Reshaping a minibinder against S-adenosylmethionine decarboxylase proenzyme

The surface covered by the binder lay across helices and neighbouring strands of S-adenosylmethionine decarboxylase proenzyme from Thermoplasmatales. It combined a hydrophobic patch with several charged side chains, and the 94-residue minibinder met it mainly with a sheet of strands.

Target sequence: MEVGVGIHIIADFYGVDSELIATTERMYPIIEGAVEYGRLTKISSDYYQFRPKGASGIVLLAESHLSFHTWPEYGLVTLDIYTCGDPKTADDAFAYLVDKLRPTSISTRKIVRGDMIEEAGENQIEEAALH

Starting binder sequence: GVLEMKGKGFTLEVYNLEKLSPEDQKEILKVIRKVKKDVEREMKENPEKFEQPFFLIKSFDVSLKSGRKARLVVLYDNDNGEPVVLVYVFIINQ

In silico complex, binder last:
């Protein structure tokens, strides 16, 4: 894996139990558990309870972040995990979330962030001035 | 640790196996060997699916003779040109 400054997993989990994802009280241990299982270093977190149902949150990590939004009416969780550390930490956190949320299907993308080598020529300031 | 197995066209890595009893490990290893064969077959039959660099192959439960249940989460990761099948074993509390 060529890792610029980080790996970003973006995922939509479908077919998730609507009751499980309806409240921050239910989502909190799942999200915090993913951070712990993935050995990500938590700095802080913040969660928001929507009315009548639904939750969102973000965990600030030394390595970047994990965030999510739930849509109980669709059985859907949208989430992203960004880490600039060991790429396996994001994979581990992702696997933990699959285990706990039990989606019936998932759409994912994994993106290398800060791929500066390929962007060096486009960075006007690099001056690269010298192209 | 991580247990590695070689597949046809990928390395398979197993996570959390050491947390199980020796008897449960033997049972789970049989399941994992079947997963490896199933992925080998699927890669041959549906190679376009494996052009995606990262996705969930499958997730399923295994009832063990000990009475415990395990959930296997099987991921595919080929974002660095070295295909890996990641098999996570989670014990489900009963």
């Amino acid at each position: 894996m060529e890792v610029g400054v980080g790996i970003h997993i973006i995922a939509d989990f479908y077919g998730v139990d609507s009751e499980l994802i309806a409240t921050t009280e239910r989502m909190y241990p799942i999200i915090e558990g993913a951070v712990e299982y993935g050995r990500l270093t938590k700095i802080s977190s913040d969660y928001y309870q929507f009315r009548p149902k639904g939750a969102s949150g973000i965990v600030l990590l030394a390595e970047s972040h994990l965030s999510f939004h739930t849509w109980p009416e669709y059985g859907l969780v949208t989430l992203d995990i960004y880490t600039c550390g060991d790429p396996k930490t994001a994979d581990d956190a992702f696997a933990y979330l699959v285990d706990k949320l039990r989606p019936t299907s998932i759409s994912t993308r994994k993106i290398v962030r800060g791929d500066m080598i390929e962007e060096a020529g486009e960075n006007q300031i690099e001056e690269a001035a010298l192209h | 640790g991580v247990l590695e197995m070689k597949g046809k066209g990928f390395t398979l890595e197993v996570y959390n196996l050491e947390k199980l009893s020796p008897e449960d490990q033997k049972e789970i290893l049989k399941v994992i060997r079947k997963v490896k064969k199933d992925v080998e077959r699927e890669m041959k039959e549906n190679p376009e699916k494996f052009e995606q660099p990262f996705f969930l192959i499958k997730s399923f439960d295994v009832s063990l003779k000990s009475g415990r249940k395990a959930r296997l989460v099987v991921l595919y990761d080929n974002d660095n040109g070295e295909p890996v099948v990641l098999v996570y074993v989670f014990i489900i509390n009963q």

All structures were predicted, and each verdict on binding was computed from them, not measured. Every design was made from, and compared with, the best one so far, called the working design. Replacements were always in the binder and were carried forward only where stated.

The first design was F54E+D79Q. Binder Phe54 rested against target Ile9, Phe94 and Lys110 and made a backbone hydrogen bond to Thr108, while Asp79, in a binder loop, formed a salt bridge with Lys110. Predicted affinity was far lower, and the binder could no longer be placed reliably. Putting a carboxylate into a hydrophobic site was the likely cause, although the two replacements were not separated.

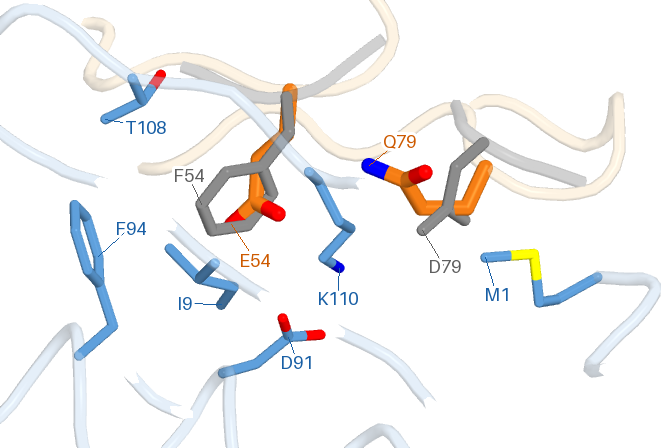
F54E+D79Q laid onto the earlier pose near target Met1, Ile9, Asp91, Phe94, Thr108 and Lys110, with old side chains gray, new ones orange and target residues blue. Dashes in these pictures mark polar contacts in a single prediction; a bond that most other predictions lack is treated as absent in the text.

N16D changed a loop asparagine that leaned on target Tyr37 and hydrogen-bonded to it. This design was predicted to bind better and became the working design. Asp16 kept both contacts, so the gain may have come from a charged carboxylate accepting the tyrosine's hydrogen bond more strongly than a neutral amide.

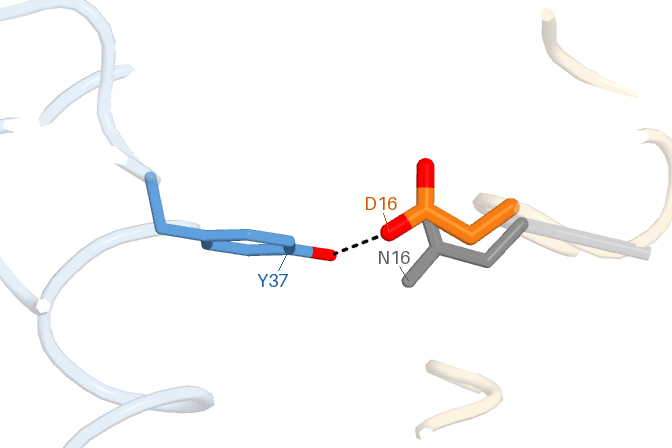
N16D beside target Tyr37.

L72V+L75F altered two positions on the fourth strand, where Leu72 had no lasting contact with the target and Leu75 touched target Phe94. The predicted effect was strongly negative. Phe75 reached target Phe94, Ala95 and Val98, but binder Phe54 lost its backbone bond to Thr108 and binder Val73 lost touch with Ala95. The larger ring may have propped the surfaces apart, gaining contacts at its neighbours' expense.

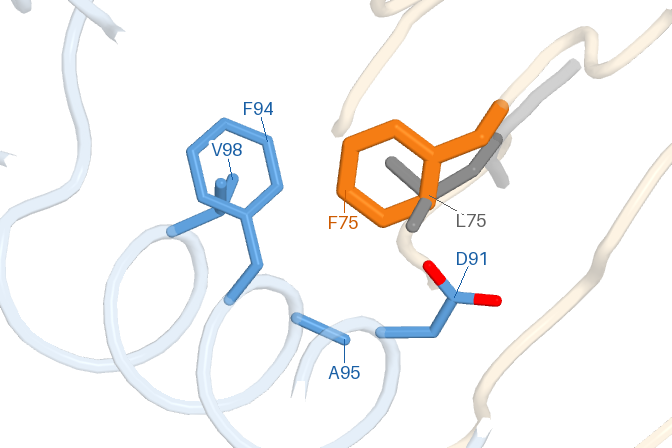
L75F among target Asp91, Phe94, Ala95 and Val98.

In E23K+S63D, neither original residue, Glu23 in the first helix or Ser63 on the third strand, engaged the target consistently. Predicted affinity stayed about the same. The new side chains also stayed clear of the interface, which probably explains why their charges mattered little.

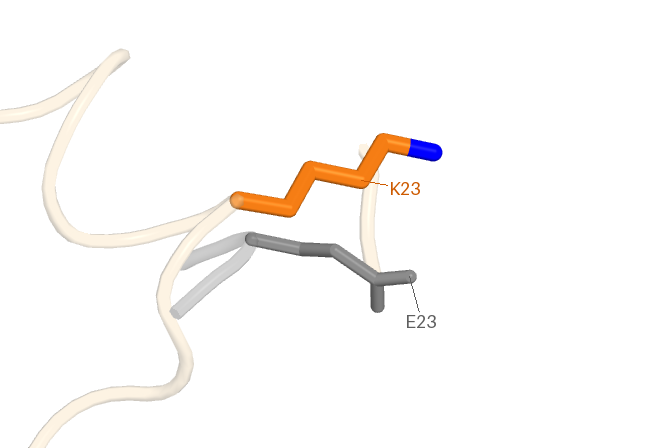
E23K, with no target residue near enough to draw.

The next design combined L75F+D77P. Leu75 lay against target Phe94, and binder Asp77 paired with target Lys110 while sitting near the like-charged Asp91. The pair was expected to hurt binding greatly. Phe75 touched Phe94 and Ala95, Pro77 traded the salt bridge for a backbone hydrogen bond to Lys110, and binder Asp79 now lay close to Asp91. A second poor result cast suspicion on Phe75, although proline, which fits poorly in most strands, could also have contributed.

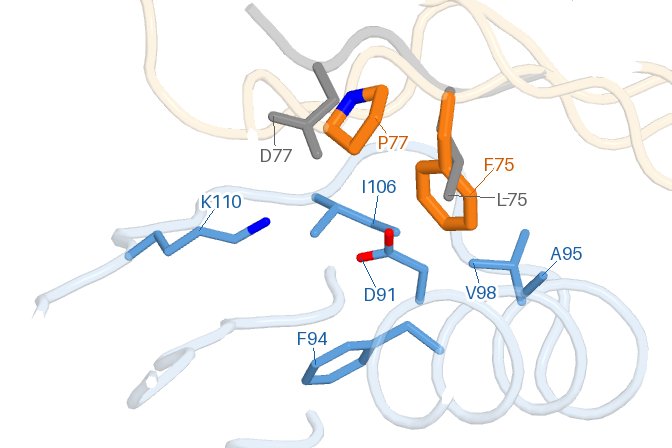
L75F+D77P with target Asp91, Phe94, Ala95, Val98, Ile106 and Lys110.

I28M+S63E replaced Ile28 in the first helix and Ser63, neither of which had a regular partner on the target. Predicted affinity was higher, and both replacements entered the working design. Met28 and Glu63 found no such partners either, so the contacts did not explain the gain or show which replacement supplied it.

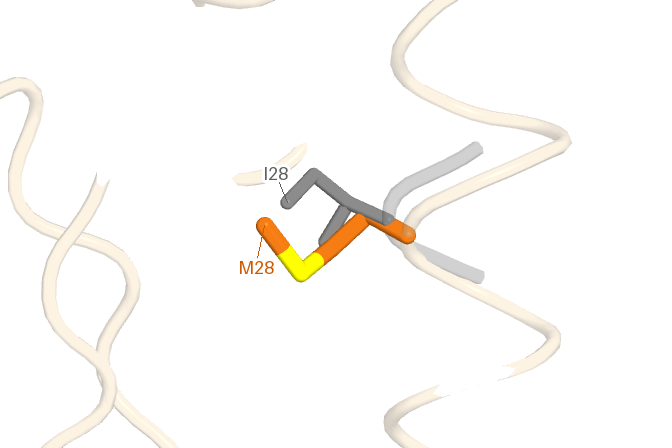
I28M, with no target residue within drawing range.

D79Y+Y88L came next. Asp79 by now had no persistent target contact, whereas Tyr88, on the fifth strand, lay against target Tyr37, Asp92 and Ala95 and hydrogen-bonded to Asp92. The design was predicted to bind far worse, and no dependable bound arrangement emerged. Leucine has neither the ring nor the hydroxyl of tyrosine, making the loss of Tyr88 the more plausible cause.

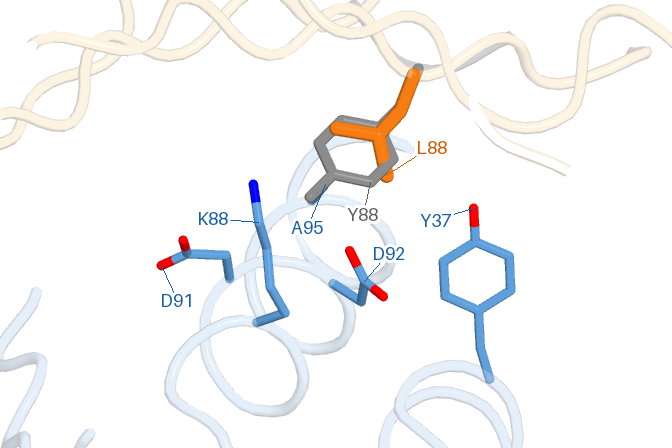
Y88L near target Tyr37, Lys88, Asp91, Asp92 and Ala95.

L56M+R71K made two conservative exchanges. Leu56 touched target Val98 and Ile106, and Arg71 lay along target Asp99 and Arg102, close to the latter's positive charge. The predicted effect was negative. Lys71 kept the same partners and the same charge conflict, while Met56 held only Ile106; binder Asn80 also picked up target Met1. Losing the hydrophobic contact with Val98 may have been the main cost.

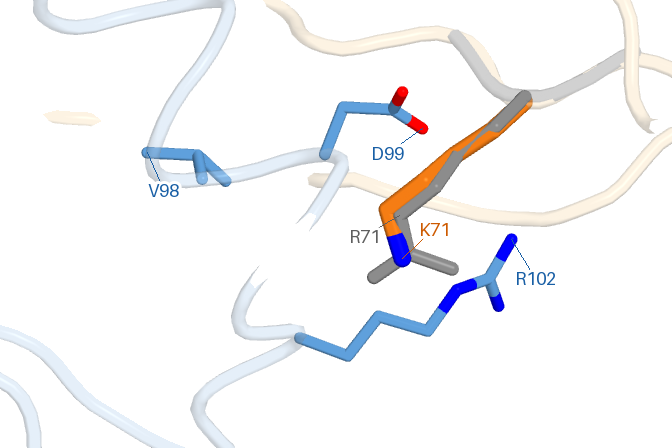
R71K beside target Val98, Asp99 and Arg102.

F55M+R71I changed Phe55, which only grazed target Thr108, together with the arginine lying on target Asp99 and Arg102. Predicted affinity was much lower. Met55 still grazed Thr108, and Ile71 touched Arg102 but not Asp99. The branched isoleucine may have fitted badly, or Phe55 may have supported the binder's own fold; the contacts did not settle this.

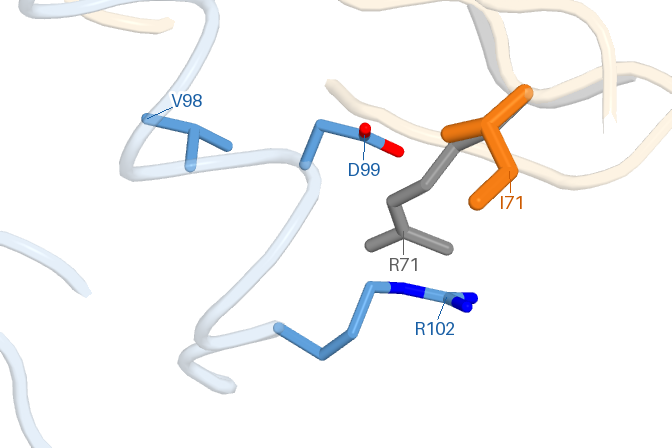
R71I beside target Val98, Asp99 and Arg102.

R71A+L86T shortened the same arginine and replaced Leu86, which rested on target Asp91 from the fifth strand. Binding was expected to be essentially unchanged. Ala71 only brushed Asp99 and Arg102, while target Lys88 gained a hydrogen bond from Thr86 and a salt bridge from binder Glu13. Binder Phe54 touched target Thr108 but lost its backbone bond there. Arg71 thus seemed dispensable in this setting, though gains at Lys88 could have masked a loss.

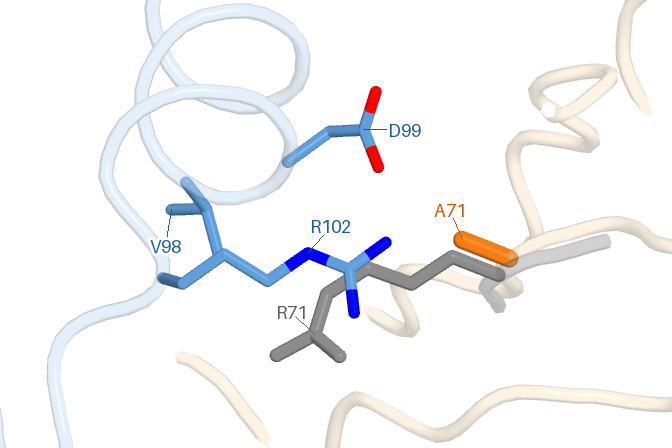
R71A beside target Val98, Asp99 and Arg102.

Y88N alone replaced the tyrosine that spanned target Tyr37, Asp92 and Ala95. This design was predicted to bind far worse. Asn88 hydrogen-bonded to Tyr37 and still touched Ala95, but no longer reached Asp92. A new hydrogen bond apparently could not make up for a broad ring that also delivered a hydroxyl to the target's carboxylate.

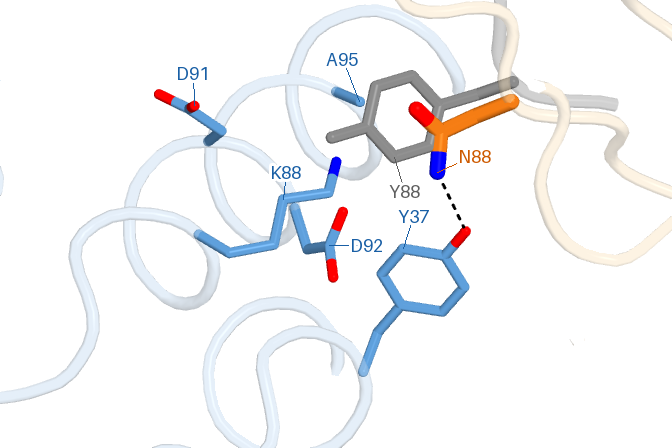
Y88N near target Tyr37, Lys88, Asp91, Asp92 and Ala95.

D61W exchanged a third-strand aspartate that formed a salt bridge with target Arg102. The replacement was expected to hurt. Trp61 lay against Arg102, and binder Tyr88 gained a hydrogen bond to target Lys88. Aromatic rings can pair well with arginine, but here an opposite charge seemed to be worth more.

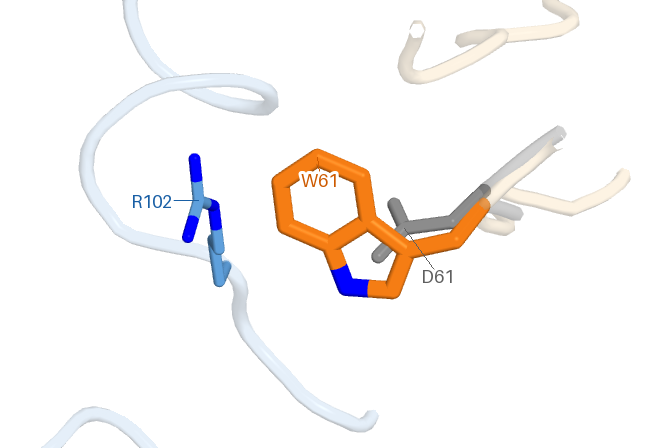
D61W next to target Arg102.

F90Y added a hydroxyl to a fifth-strand ring nestled among target Tyr37, Ala95, Tyr96 and Asp99. Predicted affinity fell sharply. Tyr90 hydrogen-bonded to the backbone of Tyr96, and binder Arg71 to the backbone of Asp99, but the ring lost Ala95. Making room for the hydroxyl probably shifted a snug ring, and stripping water from that group may have cost more than the new bonds returned.

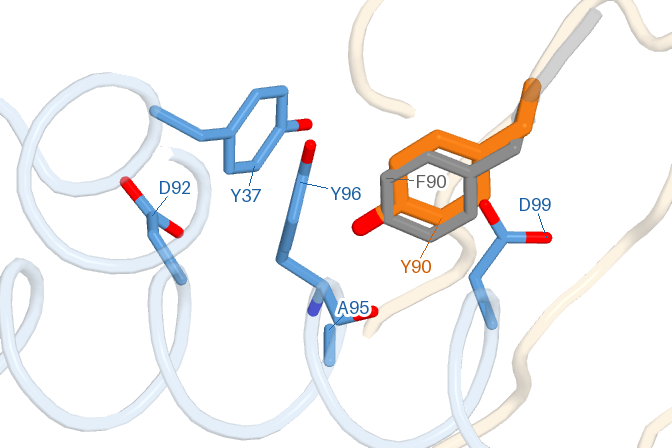
F90Y among target Tyr37, Asp92, Ala95, Tyr96 and Asp99.

F54S+R71V altered both the ring that touched target Ile9, Phe94 and Lys110 and the arginine beside target Asp99 and Arg102. The predicted effect was severely negative, leaving no trustworthy model of the complex. Both designs lacking Phe54 ended this way, which suggests that its ring anchored the binder, although each carried a second replacement.

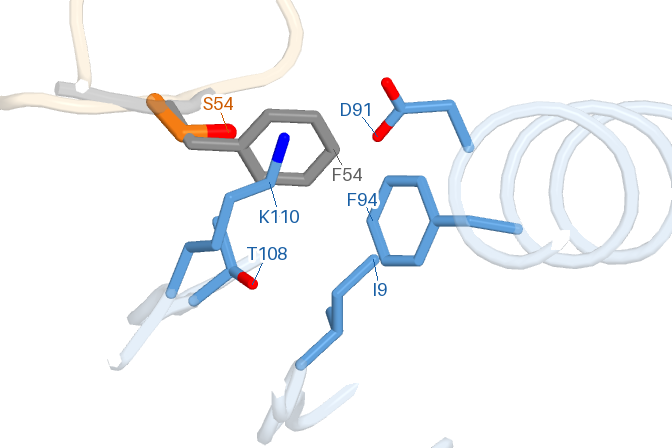
F54S near target Ile9, Asp91, Phe94, Thr108 and Lys110.

Y15N+D79L replaced Tyr15, a second-strand residue then resting on target Lys88, and Asp79, still without a regular partner. The design was predicted to bind better, and both replacements joined the working design. Asn15 hydrogen-bonded to Lys88, while Leu79 settled against target Lys110 and Val112. Leucine plausibly extended the hydrophobic contact over the valine and the lysine's carbon chain, but either replacement could have supplied the gain.

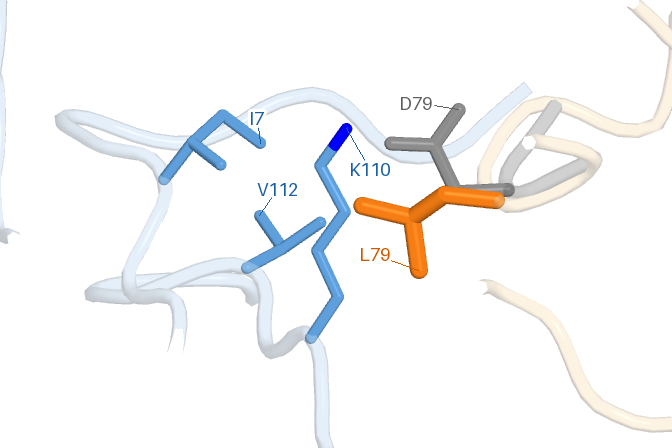
D79L with target Ile7, Lys110 and Val112.

E63D shortened the glutamate introduced earlier, which had no sustained contact with the target. The predicted effect was neutral. Asp63 kept the negative charge and likewise stayed out of the interface, so side-chain length appeared unimportant here.

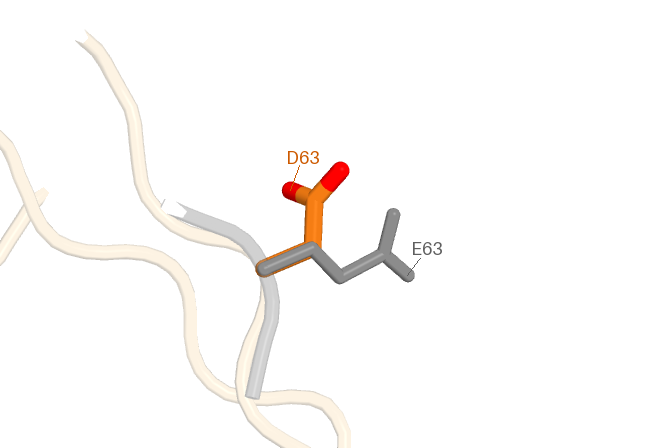
E63D, with no target residue close enough to show.

N80S changed a loop asparagine that had no firm target contact in the working design. Predicted affinity hardly moved. Ser80 merely skimmed target Glu2, probably too lightly to matter.

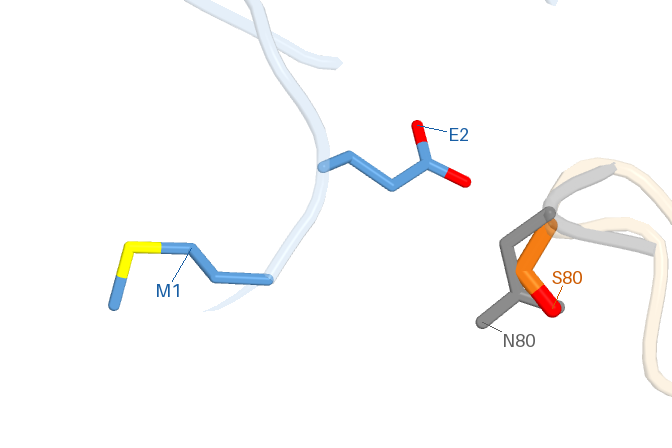
N80S near target Met1 and Glu2.

D61E lengthened the acidic side chain paired with target Arg102. This design was predicted to bind about as well as the working design. Glu61 preserved the salt bridge. Taken with the tryptophan result, this suggested that charge counted for more than exact reach.

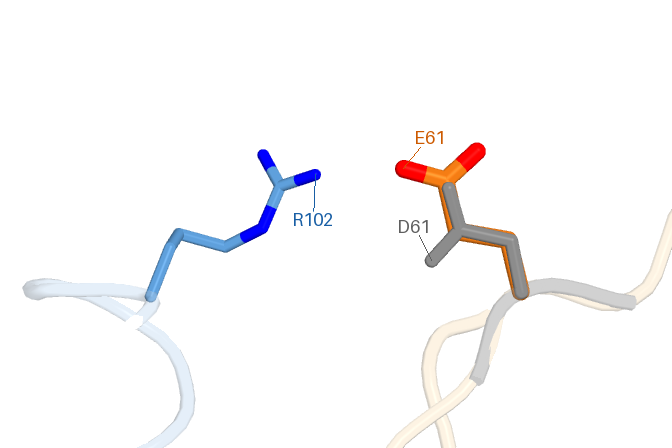
D61E next to target Arg102.

V73I enlarged a fourth-strand valine that sat against target Ala95, Val98 and Asp99. It was expected neither to help nor to hurt. Ile73 touched the same residues, so the extra carbon apparently fitted without finding anything new.

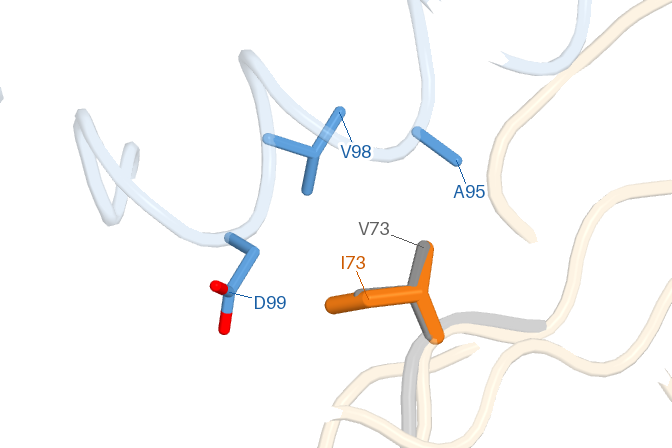
V73I against target Ala95, Val98 and Asp99.

The best design overall carried Y15N+N16D+I28M+S63E+D79L. It was predicted to bind far better than the starting binder, and its interface was modelled with confidence.

Final binder sequence: GVLEMKGKGFTLEVNDLEKLSPEDQKEMLKVIRKVKKDVEREMKENPEKFEQPFFLIKSFDVELKSGRKARLVVLYDNLNGEPVVLVYVFIINQ

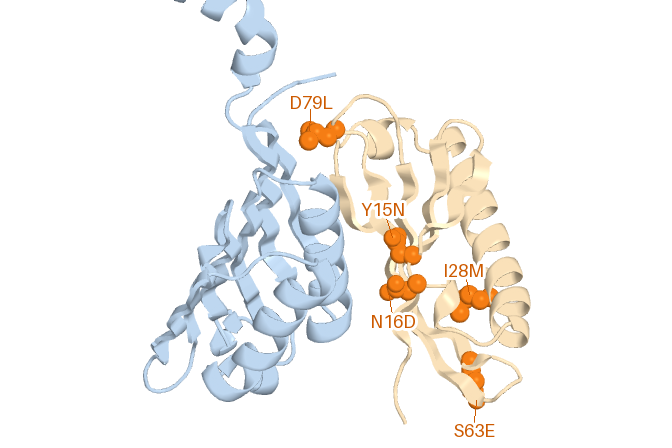
The final complex, with the target pale blue, the binder pale orange and side chains that differ from the start as orange spheres.

The predictions favored a binder that kept its hydrophobic centre intact. That meant Phe54 against target Ile9, Phe94 and Lys110, Tyr88 reaching target Asp92, and Phe90 seated among target Tyr37, Ala95 and Tyr96. Between these rings, medium-sized aliphatic side chains suited the target helix bearing Phe94, Ala95 and Val98: leucine at binder positions 56 and 75, and valine or isoleucine at 73. The evidence was most direct at 73, 88 and 90, where replacements were tested alone.

Around that centre, the predictions favored aspartate at binder position 16 for target Tyr37 and either acidic residue at 61 for target Arg102. Binder Asn15 facing Lys88 and Leu79 covering Lys110 and Val112 were favored as a pair, as were Met28 and Glu63 away from the interface. The changes to avoid were a polar residue at 54, a smaller side chain at 88, an added hydroxyl at 90, loss of the charge at 61 and, probably, extra bulk at 75. New contacts gave no predicted benefit when they came at the price of this close-fitting centre.